The target was a heavy metal transport/detoxification protein from Myxococcota, possibly a single domain of it.

Target sequence: MCTTNERREITLDVQGMTCAICAQRVSGALRAVDGVLEVQVQVREGRATVSHSGASTDALIHALERVGYTAAQAA

Starting nanobody, numbered sequentially along the chain: QVQLQESGGGLVQAGGSLRLSCAVSGSTSSVLLTGWYRQAPGKQREFVASILSDGLIFYRDSVKGRFTISRDNAKNTVYLQMNSLKPEDTAVYYCNADSASPYDPFDITFYWGQGTQVTVSS

This is the structural model for those sequences.
Amino acid sequence: MCTTNERREITLDVQGMTCAICAQRVSGALRAVDGVLEVQVQVREGRATVSHSGASTDALIHALERVGYTAAQAA
Amino acid sequence: QVQLQESGGGLVQAGGSLRLSCAVSGSTSSVLLTGWYRQAPGKQREFVASILSDGLIFYRDSVKGRFTISRDNAKNTVYLQMNSLKPEDTAVYYCNADSASPYDPFDITFYWGQGTQVTVSS
Repeated sequence: MCTTNERREITLDVQGMTCAICAQRVSGALRAVDGVLEVQVQVREGRATVSHSGASTDALIHALERVGYTAAQAA
Repeated sequence: QVQLQESGGGLVQAGGSLRLSCAVSGSTSSVLLTGWYRQAPGKQREFVASILSDGLIFYRDSVKGRFTISRDNAKNTVYLQMNSLKPEDTAVYYCNADSASPYDPFDITFYWGQGTQVTVSS
């Protein structure tokens, strides 16, 4: 088992994704956060799934707020 | 289908500048985002910059203020102007594009170029 550079996954509930370009804005903002590897956005579910190595949840939420989207870690 | 062709890489001294180009062809009207990633030997590929179809731009924090992404819609070409280059910017730079499906605009396909080498000597 590798104990360094572990890849992790977090799912965010994202409010305000109401248009076709919303997915790309959310994806772009999340990808710019240090440590983010991949982003999948499910616009109809209001969710974003982030694969990362060392990215903080707070940094992800802040990045989305800077582009106009409120987010929280999904339960 | 979308095709991406990078150019403009090379060897440059620290403090120097390079401009990378990514020519985008094929189904270009479906492209929602074009951007740049880089990968140095032994490291994971990392985000550098992106420009969305509506003009919104993102940068990795470590390149902000030094790199500029831009787009020429007439040529379907995206540029990365890299200034104040440092040896740590040495990597293969990849152009990527996110393209919407003609059948579902929320179904996104990711395309990648072949990469262009940037080497910054000290």

All structures and binding outcomes here were predicted by computer, and none was measured.

## Step 1

Together, p.Leu32Ile in CDR1 and p.Phe58Tyr in CDR2 gave a predicted loss against the starting design, which remained the reference. Leu32 had rested on target Gln24, and Phe58 on target Gly28, Ala29 and Val67. The variant could not be placed reliably. A hydroxyl may suit that nonpolar patch poorly, but neither substitution was tested alone.

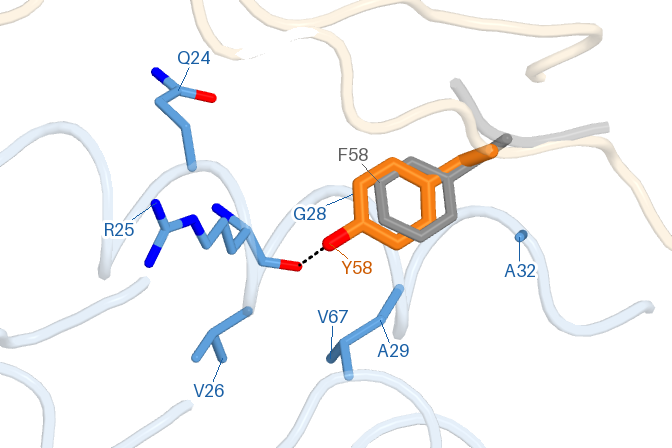
The p.Phe58Tyr site near target Gly28, Ala29 and Val67, with the old side chain gray, the new one orange and target residues blue. The close-ups each come from a single predicted structure, whose polar contacts are dashed; the text goes by what most predictions agree on, which may be fewer bonds.

## Step 2

Predicted binding was weaker with p.Asp54Gly in CDR2 and p.Phe106Pro in CDR3. Asp54 had formed a salt bridge with target Arg25, while Phe106 had covered target Cys19, Ala20, Val43 and Arg44. No dependable pose emerged, plausibly because both a charge pair and a broad nonpolar surface were removed.

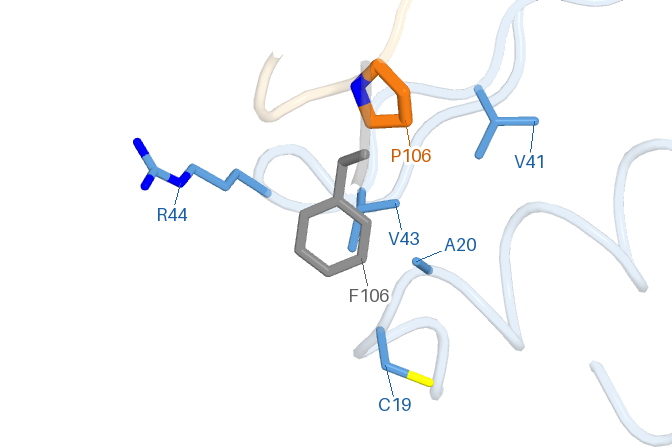
The p.Phe106Pro site with target Cys19, Ala20, Val43 and Arg44.

## Step 3

Combining p.Phe58Ile and p.Phe106Leu left predicted binding about the same, and the reference stood. Ile58 kept only target Gly28, while Leu106 held target Cys19, Ala20 and Val43 but lost Arg44. These smaller hydrophobic residues appeared tolerable despite their shorter reach.

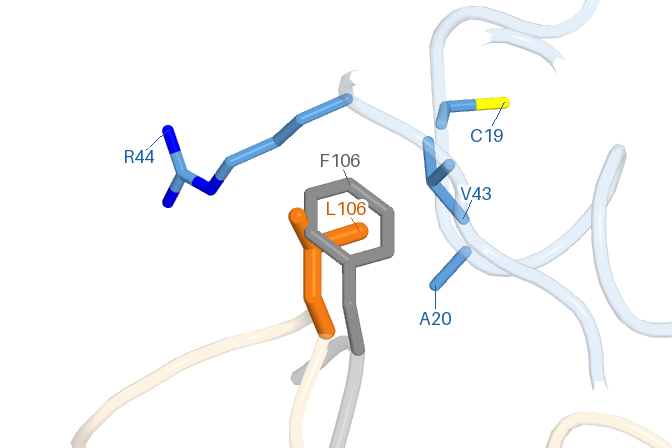
The p.Phe106Leu site beside target Cys19, Ala20, Val43 and Arg44.

## Step 4

A large predicted gain followed p.Leu32Ala and the CDR3 substitution p.Asn96Ser, making this the reference. Binder Ala32 still touched target Gln24; Ser96 lost asparagine's faint contact with target Arg31. Binder Leu33, Gln44 and Ile108 newly met target Gly28, Asn5 and Ala23, respectively, although Asp98 lost its salt bridge to target Arg31. Less bulk at position 32 may have let the binder settle differently.

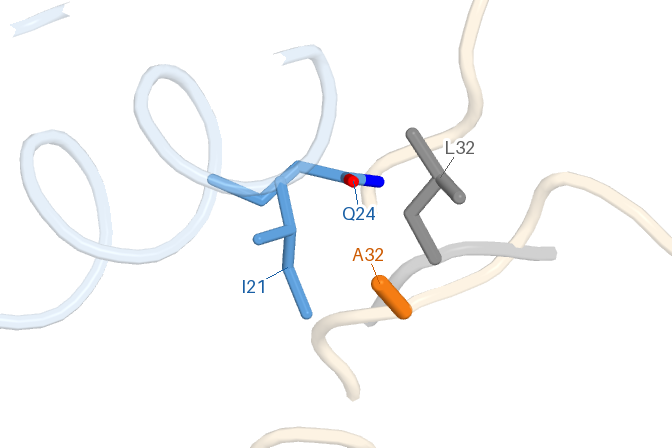
The p.Leu32Ala site next to target Ile21 and Gln24.

## Step 5

With p.Ser53Val in CDR2 and p.Asp98Leu in CDR3, the nanobody was predicted to bind more tightly and became the reference. Ser53 had grazed target Ile21, whereas Val53 had no persistent partner. Leu98 kept aspartate's packing on target Gln24 without its backbone hydrogen bond, and binder Ala32 and Leu33 gained backbone bonds to that glutamine. These may have outweighed lost packing on target Asn5, Ala20 and Arg31.

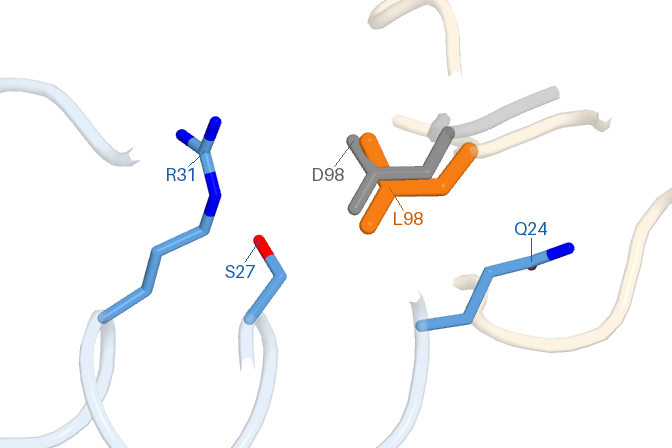
The p.Asp98Leu site with target Gln24, Ser27 and Arg31.

## Step 6

The pair p.Ala32Leu and p.Leu56Glu produced a large predicted loss. Binder Ala32 had touched target Ile21 and Gln24, and Leu56 in CDR2 had lain against target Val67. The new pose was uncertain; crowding near Gln24 and a charge beside valine were both possible causes.

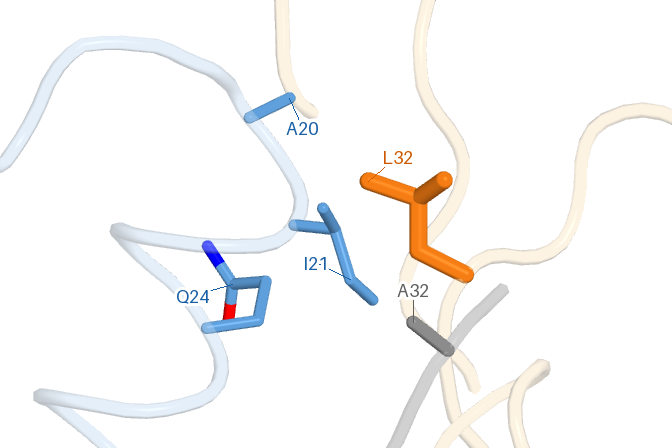
The p.Ala32Leu site near target Ala20, Ile21 and Gln24.

## Step 7

When p.Leu56Glu was paired with p.Phe106Tyr, predicted binding was weaker. Glu56 still met target Val67, Tyr106 still met target Val43 and Arg44, and binder Phe47 regained target Arg31. The contacts did not explain the loss, though placing a carboxylate against a nonpolar residue could have been costly.

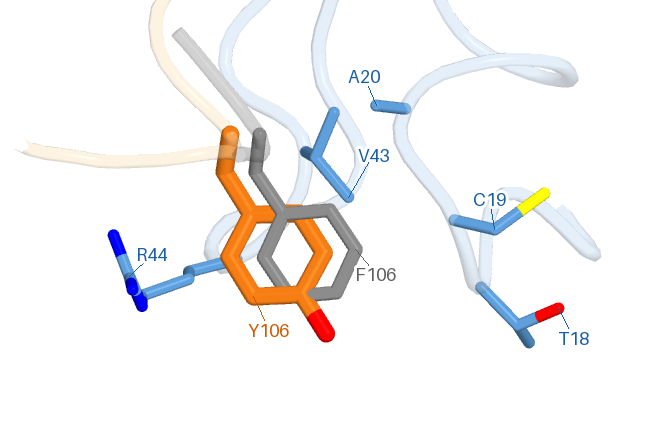
The p.Phe106Tyr site among target Thr18, Cys19, Val43 and Arg44.

## Step 8

The variant carrying p.Ala32Leu and p.Phe106Tyr was predicted to bind much more weakly. Tyr106 added packing on target Cys19 and a hydrogen bond to the target's Thr18 backbone. However, Leu32 lost target Ile21, and binder residues 30, 32 and 33 lost their backbone bonds to target Gln24. Steps 6 and 8 shared leucine and fared worse than step 7, suggesting that its bulk displaced CDR1.

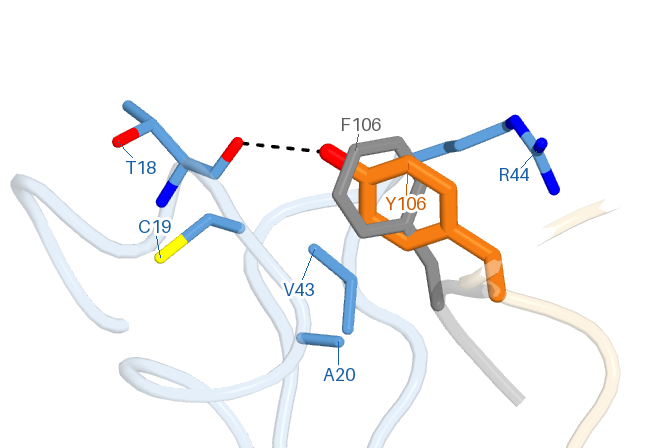
The p.Phe106Tyr site with target Thr18, Cys19, Ala20, Val43 and Arg44.

## Step 9

Introducing p.Ser30Ala in CDR1 and p.Phe110Tyr in CDR3 brought a predicted loss. Ala30 preserved the backbone bond to target Gln24. Tyr110 stayed against target Arg31 and added hydrogen bonds to target Ser27 and the Val39 backbone. The contacts left this result unexplained; new hydrogen bonds do not always repay the cost of shedding water.

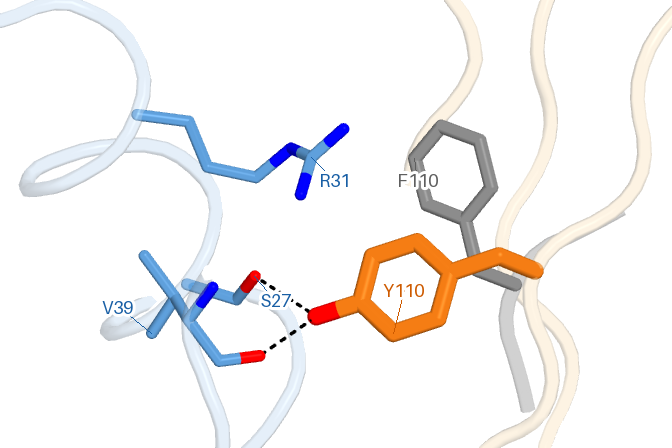
The p.Phe110Tyr site beside target Ser27, Arg31 and Val39.

## Step 10

The substitutions p.Ala32His and p.Phe106Glu weakened predicted binding. His32 hydrogen-bonded to target Gln24, but the CDR1 backbone bonds and Leu98's packing there disappeared. Glu106 traded packing on target Val43 and Arg44 for Val41 and Gln42, bonding to the Val43 backbone while approaching the like charge of target Glu45. Either the disturbed CDR1 or that repulsion could have been responsible.

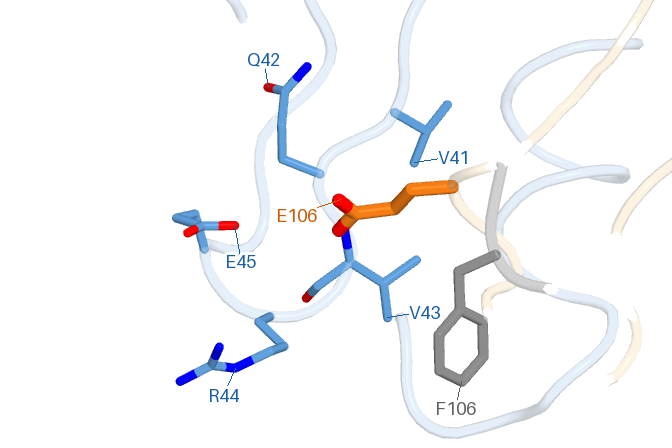
The p.Phe106Glu site along target Val41 to Glu45, with the old binder laid onto the new pose.

## Step 11

Predicted binding was far weaker after p.Asp54Trp and the CDR3 substitution p.Asp104Gln. The aspartates had formed salt bridges with target Arg25 and Arg44, respectively. Neither neutral replacement could supply that attraction, which may explain why no credible pose was found.

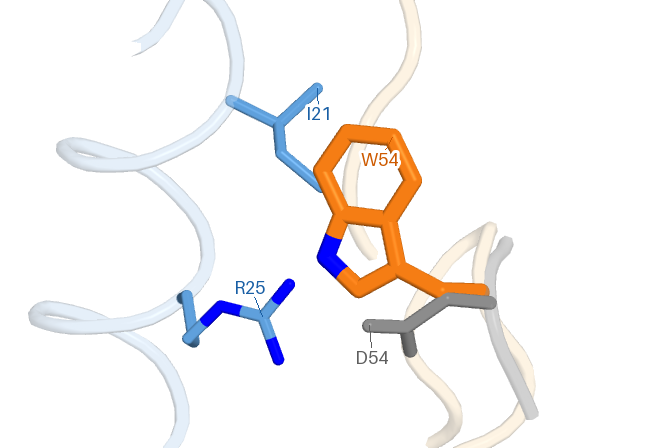
The p.Asp54Trp site near target Ile21 and Arg25, with the variant laid onto the earlier pose.

## Step 12

A large predicted loss accompanied p.Phe58Val and p.Phe110Trp. Phe58 had spanned target Gly28, Ala29, Ala32 and Val67, and Phe110 had leaned on target Arg31. The variant's placement was unreliable. Valine may have underfilled its patch, but isoleucine had been tolerated in step 3, so the bulky tryptophan was also suspect.

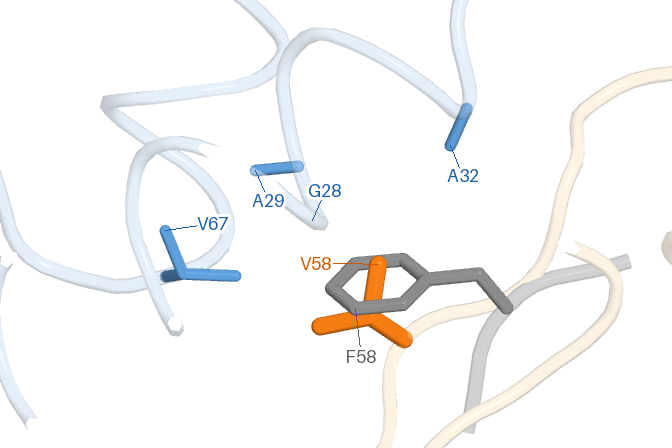
The p.Phe58Val site facing target Gly28, Ala29, Ala32 and Val67.

## Step 13

With p.Val31Ile in CDR1 and p.Phe58Tyr, the design was predicted to bind far more weakly. Val31 had only brushed target Gln24, whereas Phe58 had covered the nonpolar patch around target Ala29. As in step 1, a Tyr58 variant lacked a trustworthy pose, hinting that its hydroxyl fitted badly.

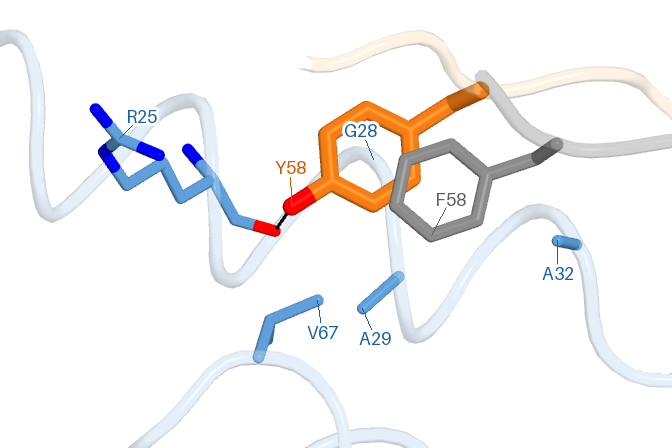
The p.Phe58Tyr site with target Arg25, Gly28, Ala29, Ala32 and Val67.

## Step 14

Pairing p.Leu52Asp in CDR2 with p.Ser99Tyr in CDR3 caused a large predicted loss. Leu52 had nestled against target Ile21, Gln24 and Arg25, while Ser99 had scarcely reached Gln24. No clear pose resulted. Despite the nearby arginine, this site probably needed leucine's nonpolar surface, although tyrosine could also have crowded the interface.

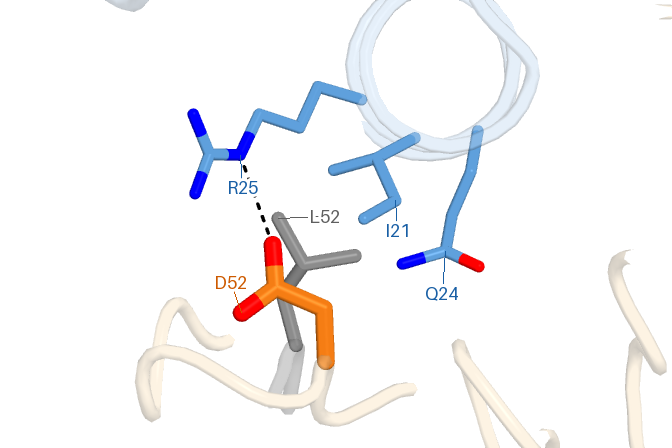
The p.Leu52Asp site against target Ile21, Gln24 and Arg25.

## Step 15

Predicted binding fell sharply with p.Asp54Ser and p.Asp104Glu, which replaced the partners of target Arg25 and Arg44. The complex could not be modelled with confidence. Keeping a negative charge at 104 was not enough, so the missing charge at 54, glutamate's extra length or both may have mattered.

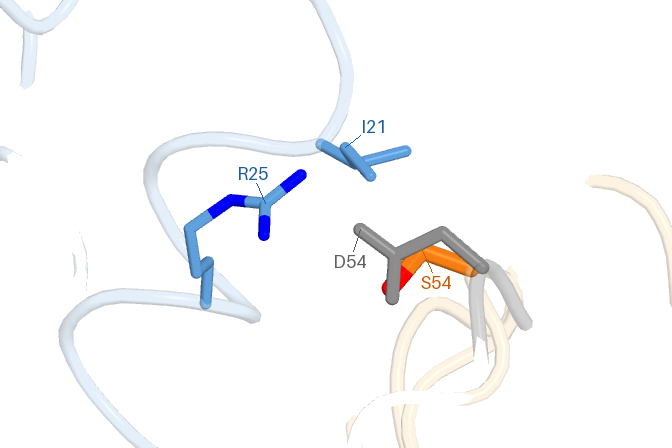
The p.Asp54Ser site near target Ile21 and Arg25, with the variant laid onto the earlier pose.

## Step 16

The combination of p.Val31Ser and p.Phe106Asp gave a predicted loss. Ser31 had no stable contact. Asp106 replaced the ring's packing with a salt bridge to target Arg44, a bond to the Val43 backbone and contact with Gln42. Meanwhile, binder Ser30 and Leu33 lost their backbone bonds to target Gln24, a cost the new polar contacts apparently did not offset.

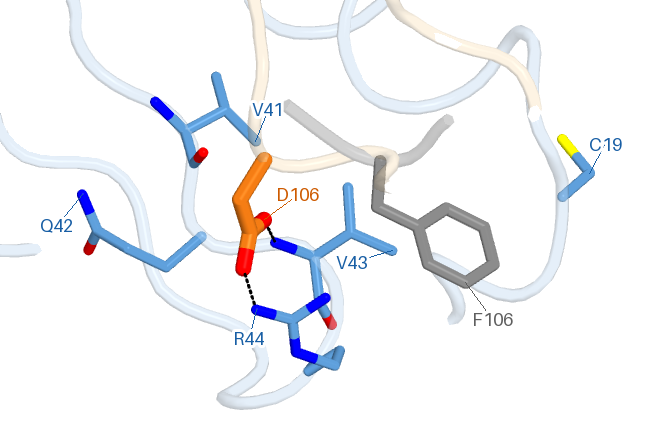
The p.Phe106Asp site beside target Gln42, Val43 and Arg44.

## Step 17

Predicted binding was stronger with p.Ala32Gly and p.Phe110Leu, and this variant became the reference. Gly32 gave up packing on target Ile21 and Gln24 but retained the backbone bond to Gln24. Leu110 only skimmed target Arg31, where phenylalanine had packed. No added contact explained the gain, though smaller residues may have eased the fit.

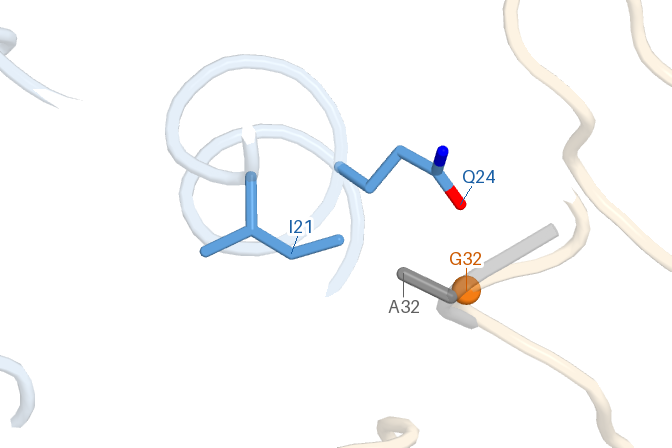
The p.Ala32Gly site next to target Ile21 and Gln24.

## Step 18

Two CDR3 substitutions, p.Ala100Lys and p.Pro102Asp, led to weaker predicted binding. Ala100 had lightly touched target Gln24; Lys100 instead met target Ala20, as did binder Ile108. Position 102 had no lasting contact before or after, and binder Leu52 lost target Ile21. Removing proline may have loosened the loop.

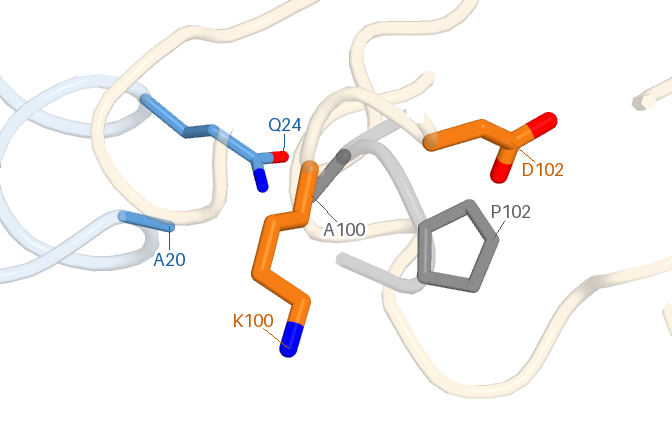
The p.Ala100Lys and p.Pro102Asp sites with target Ala20 and Gln24.

## What the predictions favor

The best design came from step 17, with a confidently modelled interface and a large predicted gain over the start. It carried p.Leu32Gly, p.Ser53Val, p.Asn96Ser, p.Asp98Leu and p.Phe110Leu.

Final sequence: QVQLQESGGGLVQAGGSLRLSCAVSGSTSSVGLTGWYRQAPGKQREFVASILVDGLIFYRDSVKGRFTISRDNAKNTVYLQMNSLKPEDTAVYYCSALSASPYDPFDITLYWGQGTQVTVSS

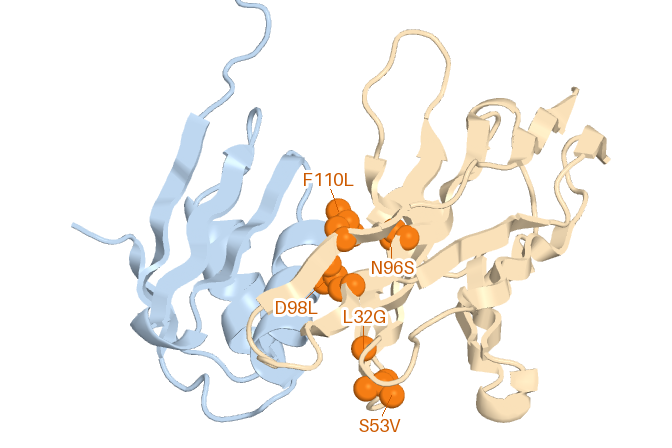
The final complex, with the target pale blue, the binder pale orange and side chains that differ from the start as orange spheres.

Because substitutions came in pairs, preferences at single positions remained inferences. The predictions favored glycine or alanine at binder position 32, letting the backbone of residues 30, 32 and 33 bond to target Gln24, with Leu98 and Ile108 packed against the same residue.

Nonpolar binder side chains suited the rest of that target helix and its surroundings: Leu52 and Val53 at Ile21, Leu56 at Val67, and Phe58 across Gly28, Ala29, Ala32 and Val67. Binder Phe106 suited target Val43 and Arg44, with leucine apparently tolerated. The favored charge pairs joined binder Asp54 and Asp104 to target Arg25 and Arg44; binder Arg60 also paired with target Asp34 but was never varied.

The predictions argued against bulk at binder position 32, acids at 52, 56 or 106, tyrosine at 58 or 106, larger rings at 110, and replacing Asp54 or Asp104. Extra hydrogen bonds elsewhere did not rescue variants that loosened CDR1's modelled hold on target Gln24.